At the heart of this site is the serine of the DSL motif, where acyl carrier proteins carry their phosphopantetheine arm. Our target is the acyl carrier protein from Nitrospirillum, and our binder is an antibody Fv.

Target sequence: MDDIPARIRRIVVRQLGVPEDALSNDMSFVDDLGADSLDAMEMVLAFEGEFGCPISDEAIRKMITVRDAASYIAANQ

Starting design: VH: QVQLQQSGGGSVKPGGSLKLSCSASGFPSSNLPISWVRQTPEKRLEWVASMVTSSLKSYPDTVKGRFTISRDTVKNIVYLQMSSLRSEDTAMYYCVRPEKDYAYWGQGTTVTVSS VL: DVLLTQTPLSLPVSLGEQASISCRSSQSVQDAPYPAVIEWYLQKPGQSPKLLIYKVSNRASGVPDRFSGSGSGTDFTLKISRVEAEDLGIYYCFQLDFMTYTFGGGTKLEIK

In silico complex, binder last:
Amino acid sequence: MDDIPARIRRIVVRQLGVPEDALSNDMSFVDDLGADSLDAMEMVLAFEGEFGCPISDEAIRKMITVRDAASYIAANQ
Amino acid sequence: QVQLQQSGGGSVKPGGSLKLSCSASGFPSSNLPISWVRQTPEKRLEWVASMVTSSLKSYPDTVKGRFTISRDTVKNIVYLQMSSLRSEDTAMYYCVRPEKDYAYWGQGTTVTVSS
Amino acid sequence: DVLLTQTPLSLPVSLGEQASISCRSSQSVQDAPYPAVIEWYLQKPGQSPKLLIYKVSNRASGVPDRFSGSGSGTDFTLKISRVEAEDLGIYYCFQLDFMTYTFGGGTKLEIK
Repeated sequence: MDDIPARIRRIVVRQLGVPEDALSNDMSFVDDLGADSLDAMEMVLAFEGEFGCPISDEAIRKMITVRDAASYIAANQ
Repeated sequence: QVQLQQSGGGSVKPGGSLKLSCSASGFPSSNLPISWVRQTPEKRLEWVASMVTSSLKSYPDTVKGRFTISRDTVKNIVYLQMSSLRSEDTAMYYCVRPEKDYAYWGQGTTVTVSS
Repeated sequence: DVLLTQTPLSLPVSLGEQASISCRSSQSVQDAPYPAVIEWYLQKPGQSPKLLIYKVSNRASGVPDRFSGSGSGTDFTLKISRVEAEDLGIYYCFQLDFMTYTFGGGTKLEIK
């Protein structure tokens, strides 16, 4: 079974340039990881490519943490 | 040598249609977020379409329902289909790819809508 | 919808003078779920717009250090410490809010 949180963390490491050992599921993309609107756009592209799951504008605006993204993707597989 | 190469402009009567093309080369991916921006004769820059994924596109109210952004991922070409054109759509149209520390703009394609 | 109000619309200067261009956003860039990206562009005659400043204050590659950007919240400023002939053209502030691009109305920098 896929480890969705682990796959999301790998995308976040690549897209935001953060160390993997410093990343936890409870971290906020904006407040903890420093993401901006360009990062959000790139993460939606990366998440849709990785999981085959369309992500709406409303959905990405509600994805505050790594755990939120994992929950959304798991619910929409 | 990252490049956005545009084509497809021209002159058309009000109510007509045109399809603009933006060919991307030298980028590491064929599914890049791309937007279209136009510059009016008065030199104002106006956003007209964005696409992040095939399911995530956005348009301002001024063109919504008349303009459609799409892509051919095999050819790595982004399109702007324009219909029901009006004289106020006369502009230089650019495709644009933003990056963290740079922005790629196509060379521009002129669209003229006049009787 | 976000509006970027750019002032002045026309900025006549003598060569060697300092120039300052203001950009005000109708919404704070920090209040969005994801902070907006703020940039400045210069368009010289016959050319497409070229990026000068990204992320409020970072100079794009090849941009001289006489250009500086600053600001936060709703208020952003581009300064040119000593205007040269090659700096003449139209300056645009720009905001990227996820998928939405917004441009200021432009400031024409021209000889006094």

Every structure and binding outcome here is a computer prediction, and none is measured. H: and L: mark the antibody's heavy and light chains, and residues without a prefix belong to the target. Numbering runs sequentially along each chain. Each mutant is compared with the parent, the best design so far, and its swaps carry forward only if it does better.

## Mutant 1

Q: Would H:L56H, in CDR-H2, make the antibody worse or better at binding?

A: Worse, by prediction. Leucine rests against S56 and D57. Histidine touches V44 and S56 and hydrogen-bonds to E48, D57 and the I55 backbone. These new bonds may not repay the cost of pulling polar groups out of water.

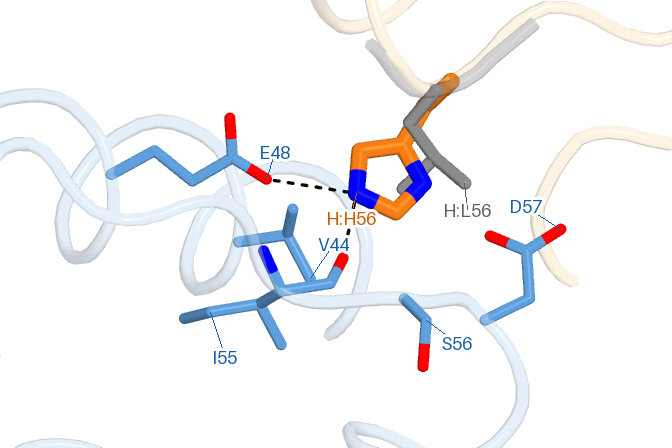
H:L56H is shown with the old side chain gray, the new one orange, and target residues V44, E48, I55, S56 and D57 blue. Here and below, any dashes link polar atoms that lie close in one sampled model; the discussion ignores those that don't recur across predictions.

## Mutant 2

Q: Relative to the parent, should H:R97N raise or lower binding?

A: Neither; predicted binding holds steady. This CDR-H3 position loses its salt bridge to E42, the like-charged H:E99 ends up near E42, and H:V52 leaves V44. The bridge appears dispensable.

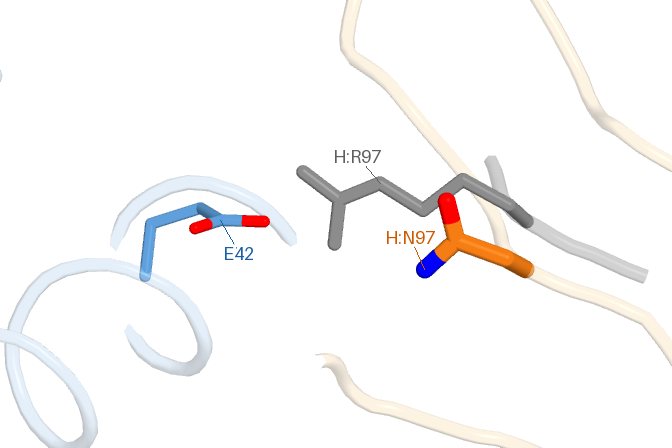
H:R97N is shown beside target residue E42.

## Mutant 3

Q: Does H:R97K strengthen or weaken the complex?

A: It does neither in the model. Lysine preserves the positive charge and pairs with E42 as arginine does.

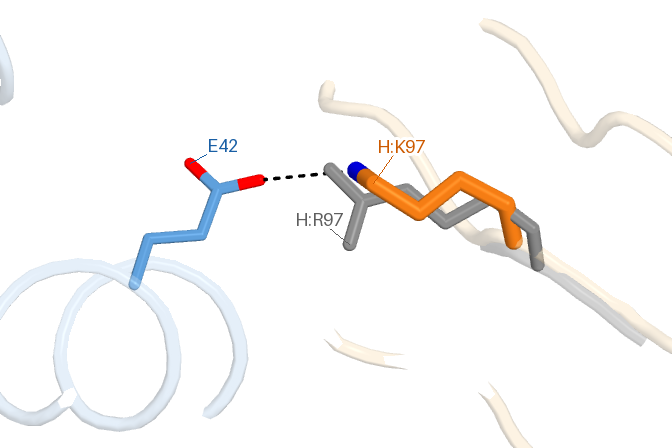
H:R97K is shown with target residue E42.

## Mutant 4

Q: Would H:S55T + L:Y34F + L:P35L + L:K55R make binding worse or better?

A: Neither, by prediction. H:T55 loses serine's hydrogen bond to E48. In CDR-L1, L:F34 touches A40 and I60 in place of tyrosine's broader patch, while L:L35 keeps proline's backbone bonds to S37. In CDR-L2, L:R55 turns a glancing contact with D36 into a salt bridge. Gains and losses may cancel.

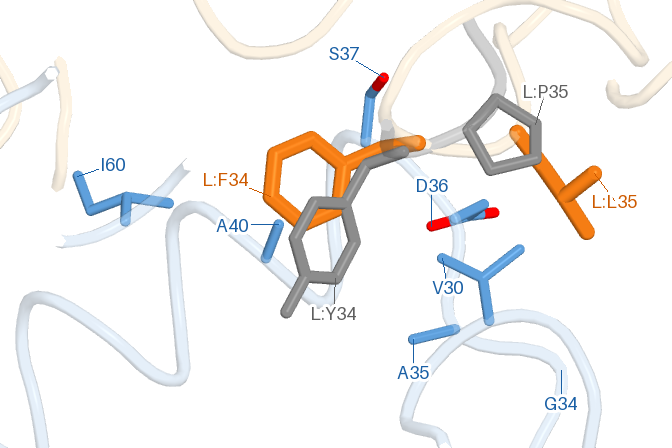
L:Y34F + L:P35L is shown with target residues including V30, D36, S37, A40 and I60.

## Mutant 5

Q: Should we expect H:S55I + H:E99S + L:L96P + L:F98Y to raise or lower binding?

A: Lower it, the model predicts. In CDR-L3, L:P96 gives up leucine's contact with L38, and L:Y98 keeps S37 and I60 but loses A40, M41 and V44. H:I55 trades the E48 hydrogen bond for contact with P54, H:T53 also loses its E48 bond, and H:S99 no longer grazes L38. Thinner nonpolar contact is a plausible cause, but no single swap can be blamed.

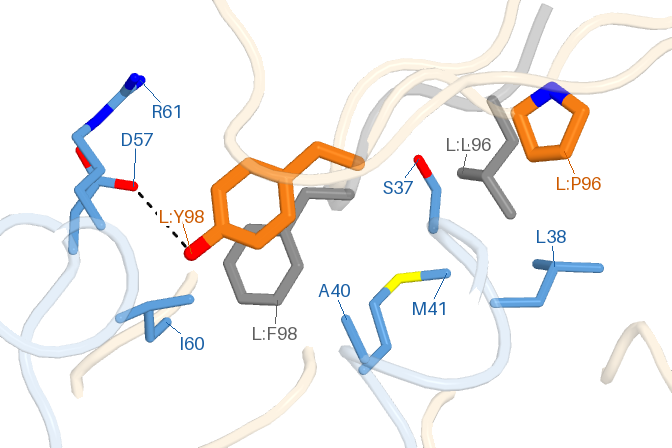
L:L96P + L:F98Y is shown with target residues including S37, L38, A40, M41 and I60.

## Mutant 6

Q: Does H:P33D, in CDR-H1, strengthen or weaken the complex?

A: Neither, as computed. Proline's contacts with M41 and L45 disappear, and aspartate puts a negative charge near E42. Both changes look unfavorable, so the contacts do not explain this tolerance.

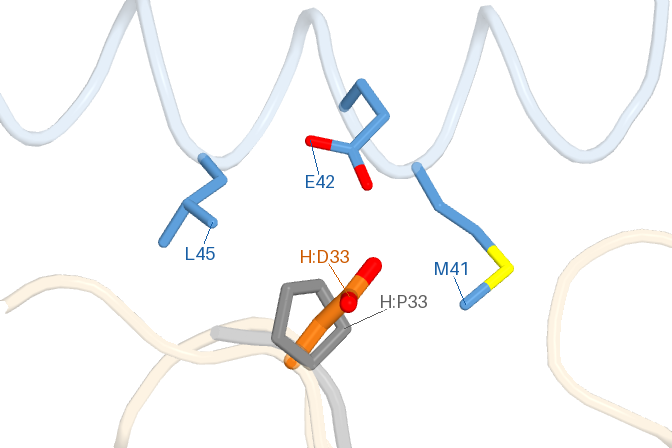
H:P33D is shown with target residues M41, E42 and L45.

## Mutant 7

Q: Would L:P33V make a worse binder or a better one?

A: Neither, according to the model. This CDR-L1 proline leans on R61, whereas valine only brushes R61 and V30. A new salt bridge from L:K55 to D36 may compensate.

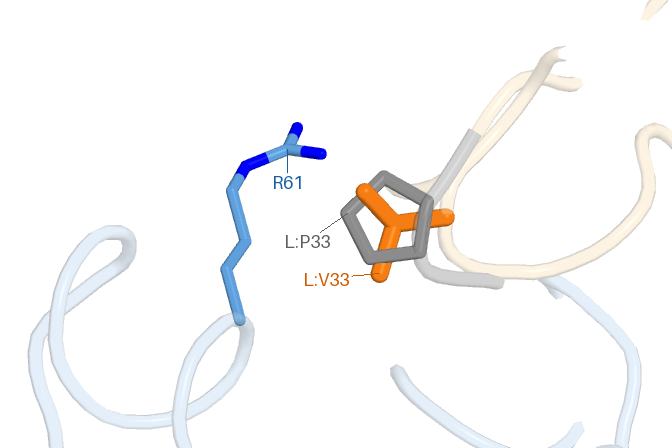
L:P33V is shown beside target residue R61.

## Mutant 8

Q: Would L:D97T be expected to raise or lower binding?

A: Neither; expect little change. This CDR-L3 aspartate only skims S37 and R61, and threonine skims S37, so little seems to be at stake.

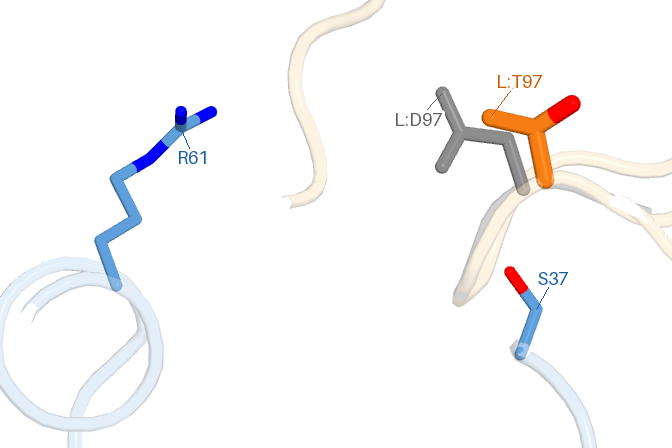
L:D97T is shown with target residues S37 and R61.

## Mutant 9

Q: Does H:P33I strengthen or weaken the complex?

A: It strengthens the modelled complex, and this mutant becomes the parent. Isoleucine keeps proline's contacts with M41 and L45 and also reaches E42. Elsewhere, L:M99 meets M41 and H:R97 loses its salt bridge. A larger, branched nonpolar side chain probably covers this face of the helix more fully.

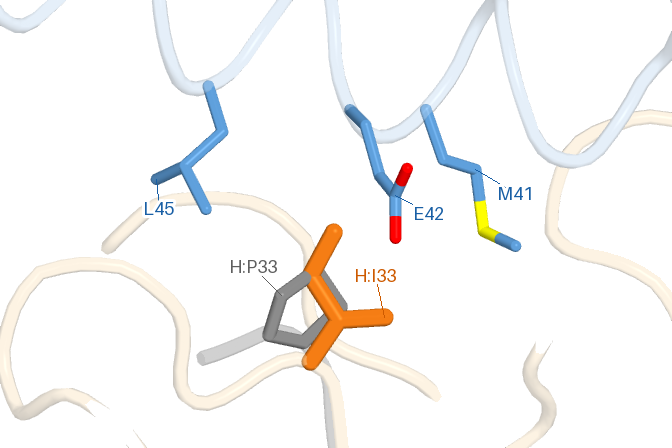
H:P33I is shown with target residues M41, E42 and L45.

## Mutant 10

Q: Would H:L32P + H:V52T + H:L56N + L:Y34F make binding worse or better?

A: Worse, by prediction. H:T52 keeps V44 but loses M41 and L45, and H:P32 drops a faint contact with L45. H:T52 and H:N56 both hydrogen-bond to E48, while H:S55 stops doing so. L:F34 retains most of tyrosine's contacts. H:N31 and H:T53 also leave L45, so uncovering that leucine may be the cost, though the swaps cannot be separated here.

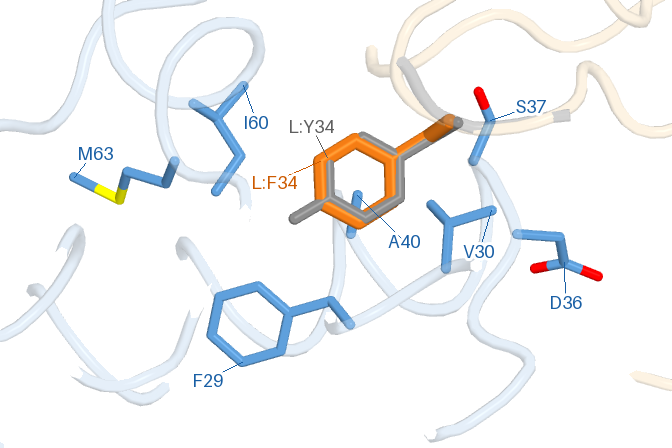
L:Y34F is shown with target residues including F29, V30, S37, I60 and M63.

## Mutant 11

Q: Should L:Y34F alone raise or lower binding?

A: Neither; computed binding stays about level. Without its hydroxyl, the ring loses the hydrogen bond to the M63 backbone. It also leaves F29 but still lies against V30, A35, D36, A40 and I60. The hydroxyl seems unnecessary, which points toward the heavy-chain swaps as the trouble in mutant 10.

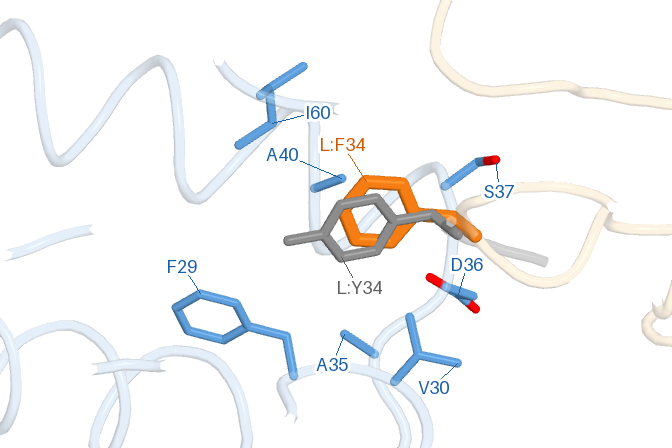
L:Y34F is shown with target residues including V30, A35, D36, A40 and I60.

## Mutant 12

Q: Does H:S55G strengthen or weaken the complex?

A: It weakens the predicted complex greatly. The serine's hydrogen bond to E48 vanishes, H:V52 leaves V44 and L45, and H:I33 leaves E42. Mutant 4 loses the same bond without overall harm, so the bond is probably not the whole explanation. Glycine's flexibility may unsettle CDR-H2.

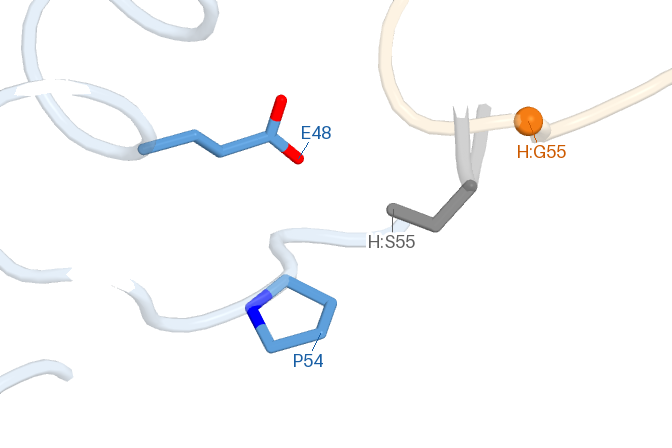
H:S55G is shown with target residues E48 and P54.

## Mutant 13

Q: Would L:V37N, in CDR-L1, make binding worse or better?

A: Neither, in the model. Valine touches D36, while asparagine finds no lasting partner. New hydrogen bonds from H:N31 to E42 and from the L:L96 backbone to S37 may offset the loss.

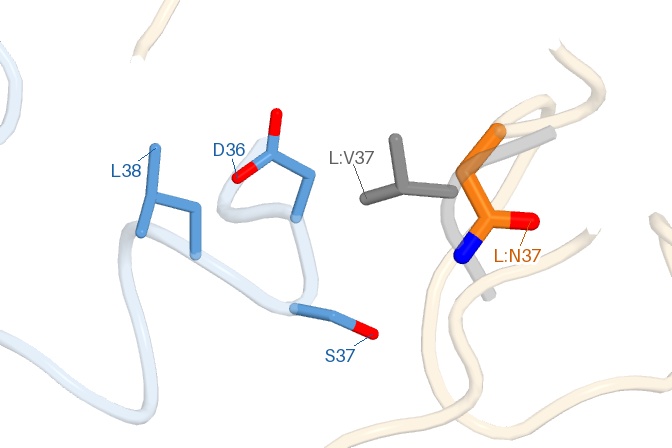
L:V37N is shown with target residues D36, S37 and L38.

## Mutant 14

Q: Relative to the parent, should H:I33P + H:P98L + L:P35R + L:T100P raise or lower binding?

A: Lower it, by prediction. H:P33 loses isoleucine's contact with M41. L:R35 bonds to the backbone of V30, D31 and A35 but gives up proline's backbone bonds to S37. H:L98 still touches L38, and L:P100, like threonine, makes no lasting contact. Undoing mutant 9 probably contributes, and the lost S37 bonds may too.

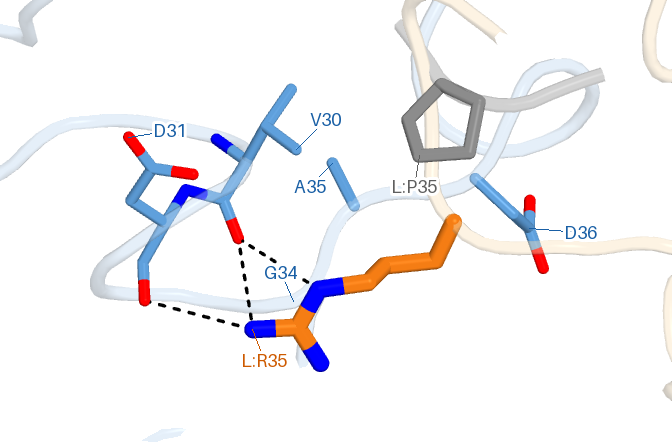
L:P35R is shown with target residues V30, D31, G34, A35 and D36.

## Mutant 15

Q: Does L:Y34I strengthen or weaken the complex?

A: It does neither, as modelled. Isoleucine touches only S37 and A40, replacing tyrosine's broad patch, while the L:L96 backbone gains a bond to S37. Even a ring with many neighbors can apparently be replaced.

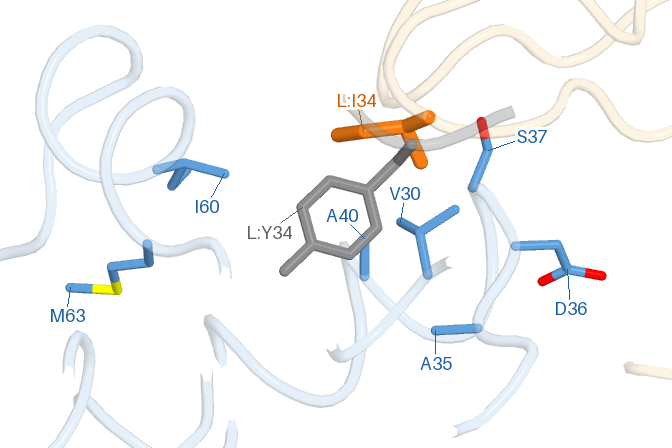
L:Y34I is shown with target residues including V30, S37, A40, I60 and M63.

## Mutant 16

Q: Would H:L32Y + H:K100R + L:Y34F + L:M99P make binding worse or better?

A: Better, by prediction, and all four swaps pass into the new parent. In CDR-H3, H:R100 keeps lysine's salt bridges to D36 and D39 and adds contact with L38. H:Y32, like leucine, just grazes L45. L:F34 loses the M63 bond but bonds to S37 through its backbone, and L:P99 leaves M41. Arginine's broad charged group may suit the paired aspartates, but only L:Y34F has been tried alone, with no clear effect, so the credit stays with the combination.

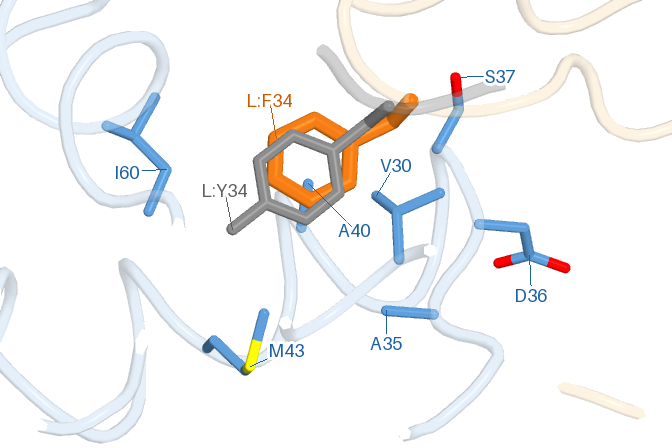
L:Y34F is shown with target residues including V30, D36, S37, A40 and I60.

## Mutant 17

Q: Would H:S54E be expected to raise or lower binding?

A: Neither; predicted binding is about the same. This CDR-H2 serine scarcely reaches E48, and glutamate makes no lasting contact, which may spare it repulsion from that acid.

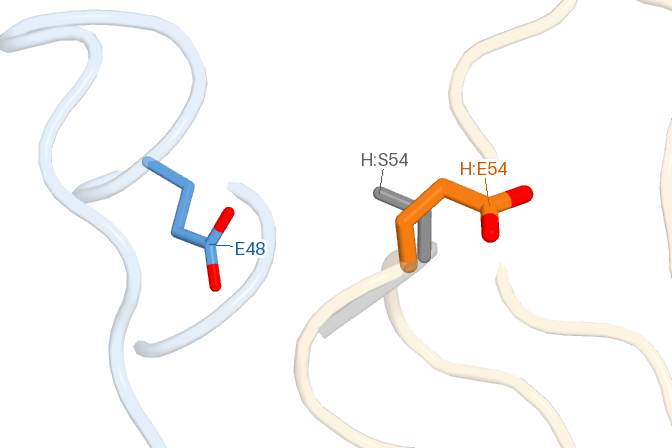
H:S54E is shown with target residue E48.

## Mutant 18

Q: Does H:S55Y + H:P98F + H:R100A + L:P99W strengthen or weaken the complex?

A: Neither in the model, so the parent stays. H:A100 forfeits the salt bridges to D36 and D39. H:Y55 lies against E48 and P54 without serine's hydrogen bond, and H:F98 only brushes L38. Where proline just grazes R61, L:W99 rests against I60 and R61 and hydrogen-bonds to D57. These gains may balance the lost bridges.

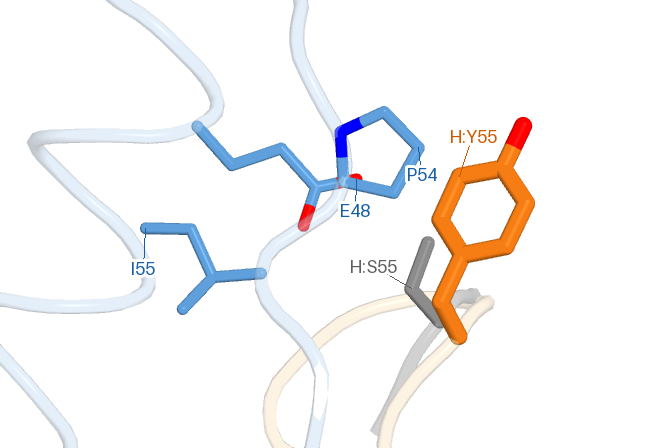
H:S55Y is shown with target residues E48, P54 and I55.

## What the target wants

The best design is mutant 16, with predicted binding far better than the start. In all, it carries H:L32Y + H:P33I + H:K100R + L:Y34F + L:M99P.

Final design: VH: QVQLQQSGGGSVKPGGSLKLSCSASGFPSSNYIISWVRQTPEKRLEWVASMVTSSLKSYPDTVKGRFTISRDTVKNIVYLQMSSLRSEDTAMYYCVRPERDYAYWGQGTTVTVSS VL: DVLLTQTPLSLPVSLGEQASISCRSSQSVQDAPFPAVIEWYLQKPGQSPKLLIYKVSNRASGVPDRFSGSGSGTDFTLKISRVEAEDLGIYYCFQLDFPTYTFGGGTKLEIK

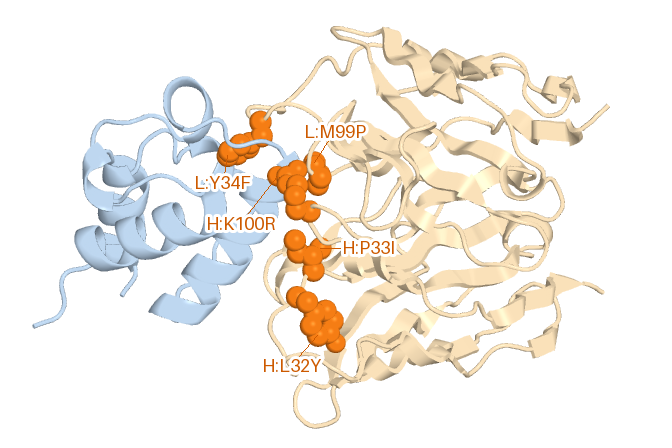
The final complex is shown with the target pale blue, the binder pale orange, and side chains that differ from the start as orange spheres.

The predictions favor nonpolar cover for the helix bearing L38, M41, V44 and L45, supplied by H:I33, H:V52, H:L56, L:L96 and L:F98. The clearest evidence is for H:P33I, the only swap shown to help by itself.

Around that patch, they favor well-placed polar partners. H:T53 and H:S55 hydrogen-bond to E48, and the backbones of L:F34, L:P35 and L:F98 hold S37. The positive H:R100 meets D36 and D39, although one combination does without it. There is freedom at L:34, where tyrosine, phenylalanine and isoleucine fare alike, and H:R97 need not pair with E42.

Above all, the predictions argue against glycine at H:55. They also disfavor histidine at H:56 and, less certainly because the evidence comes from combined swaps, changes that disturb the backbone bonds to S37 or trade nonpolar contact at H:52, H:56 or L:98 for polar groups.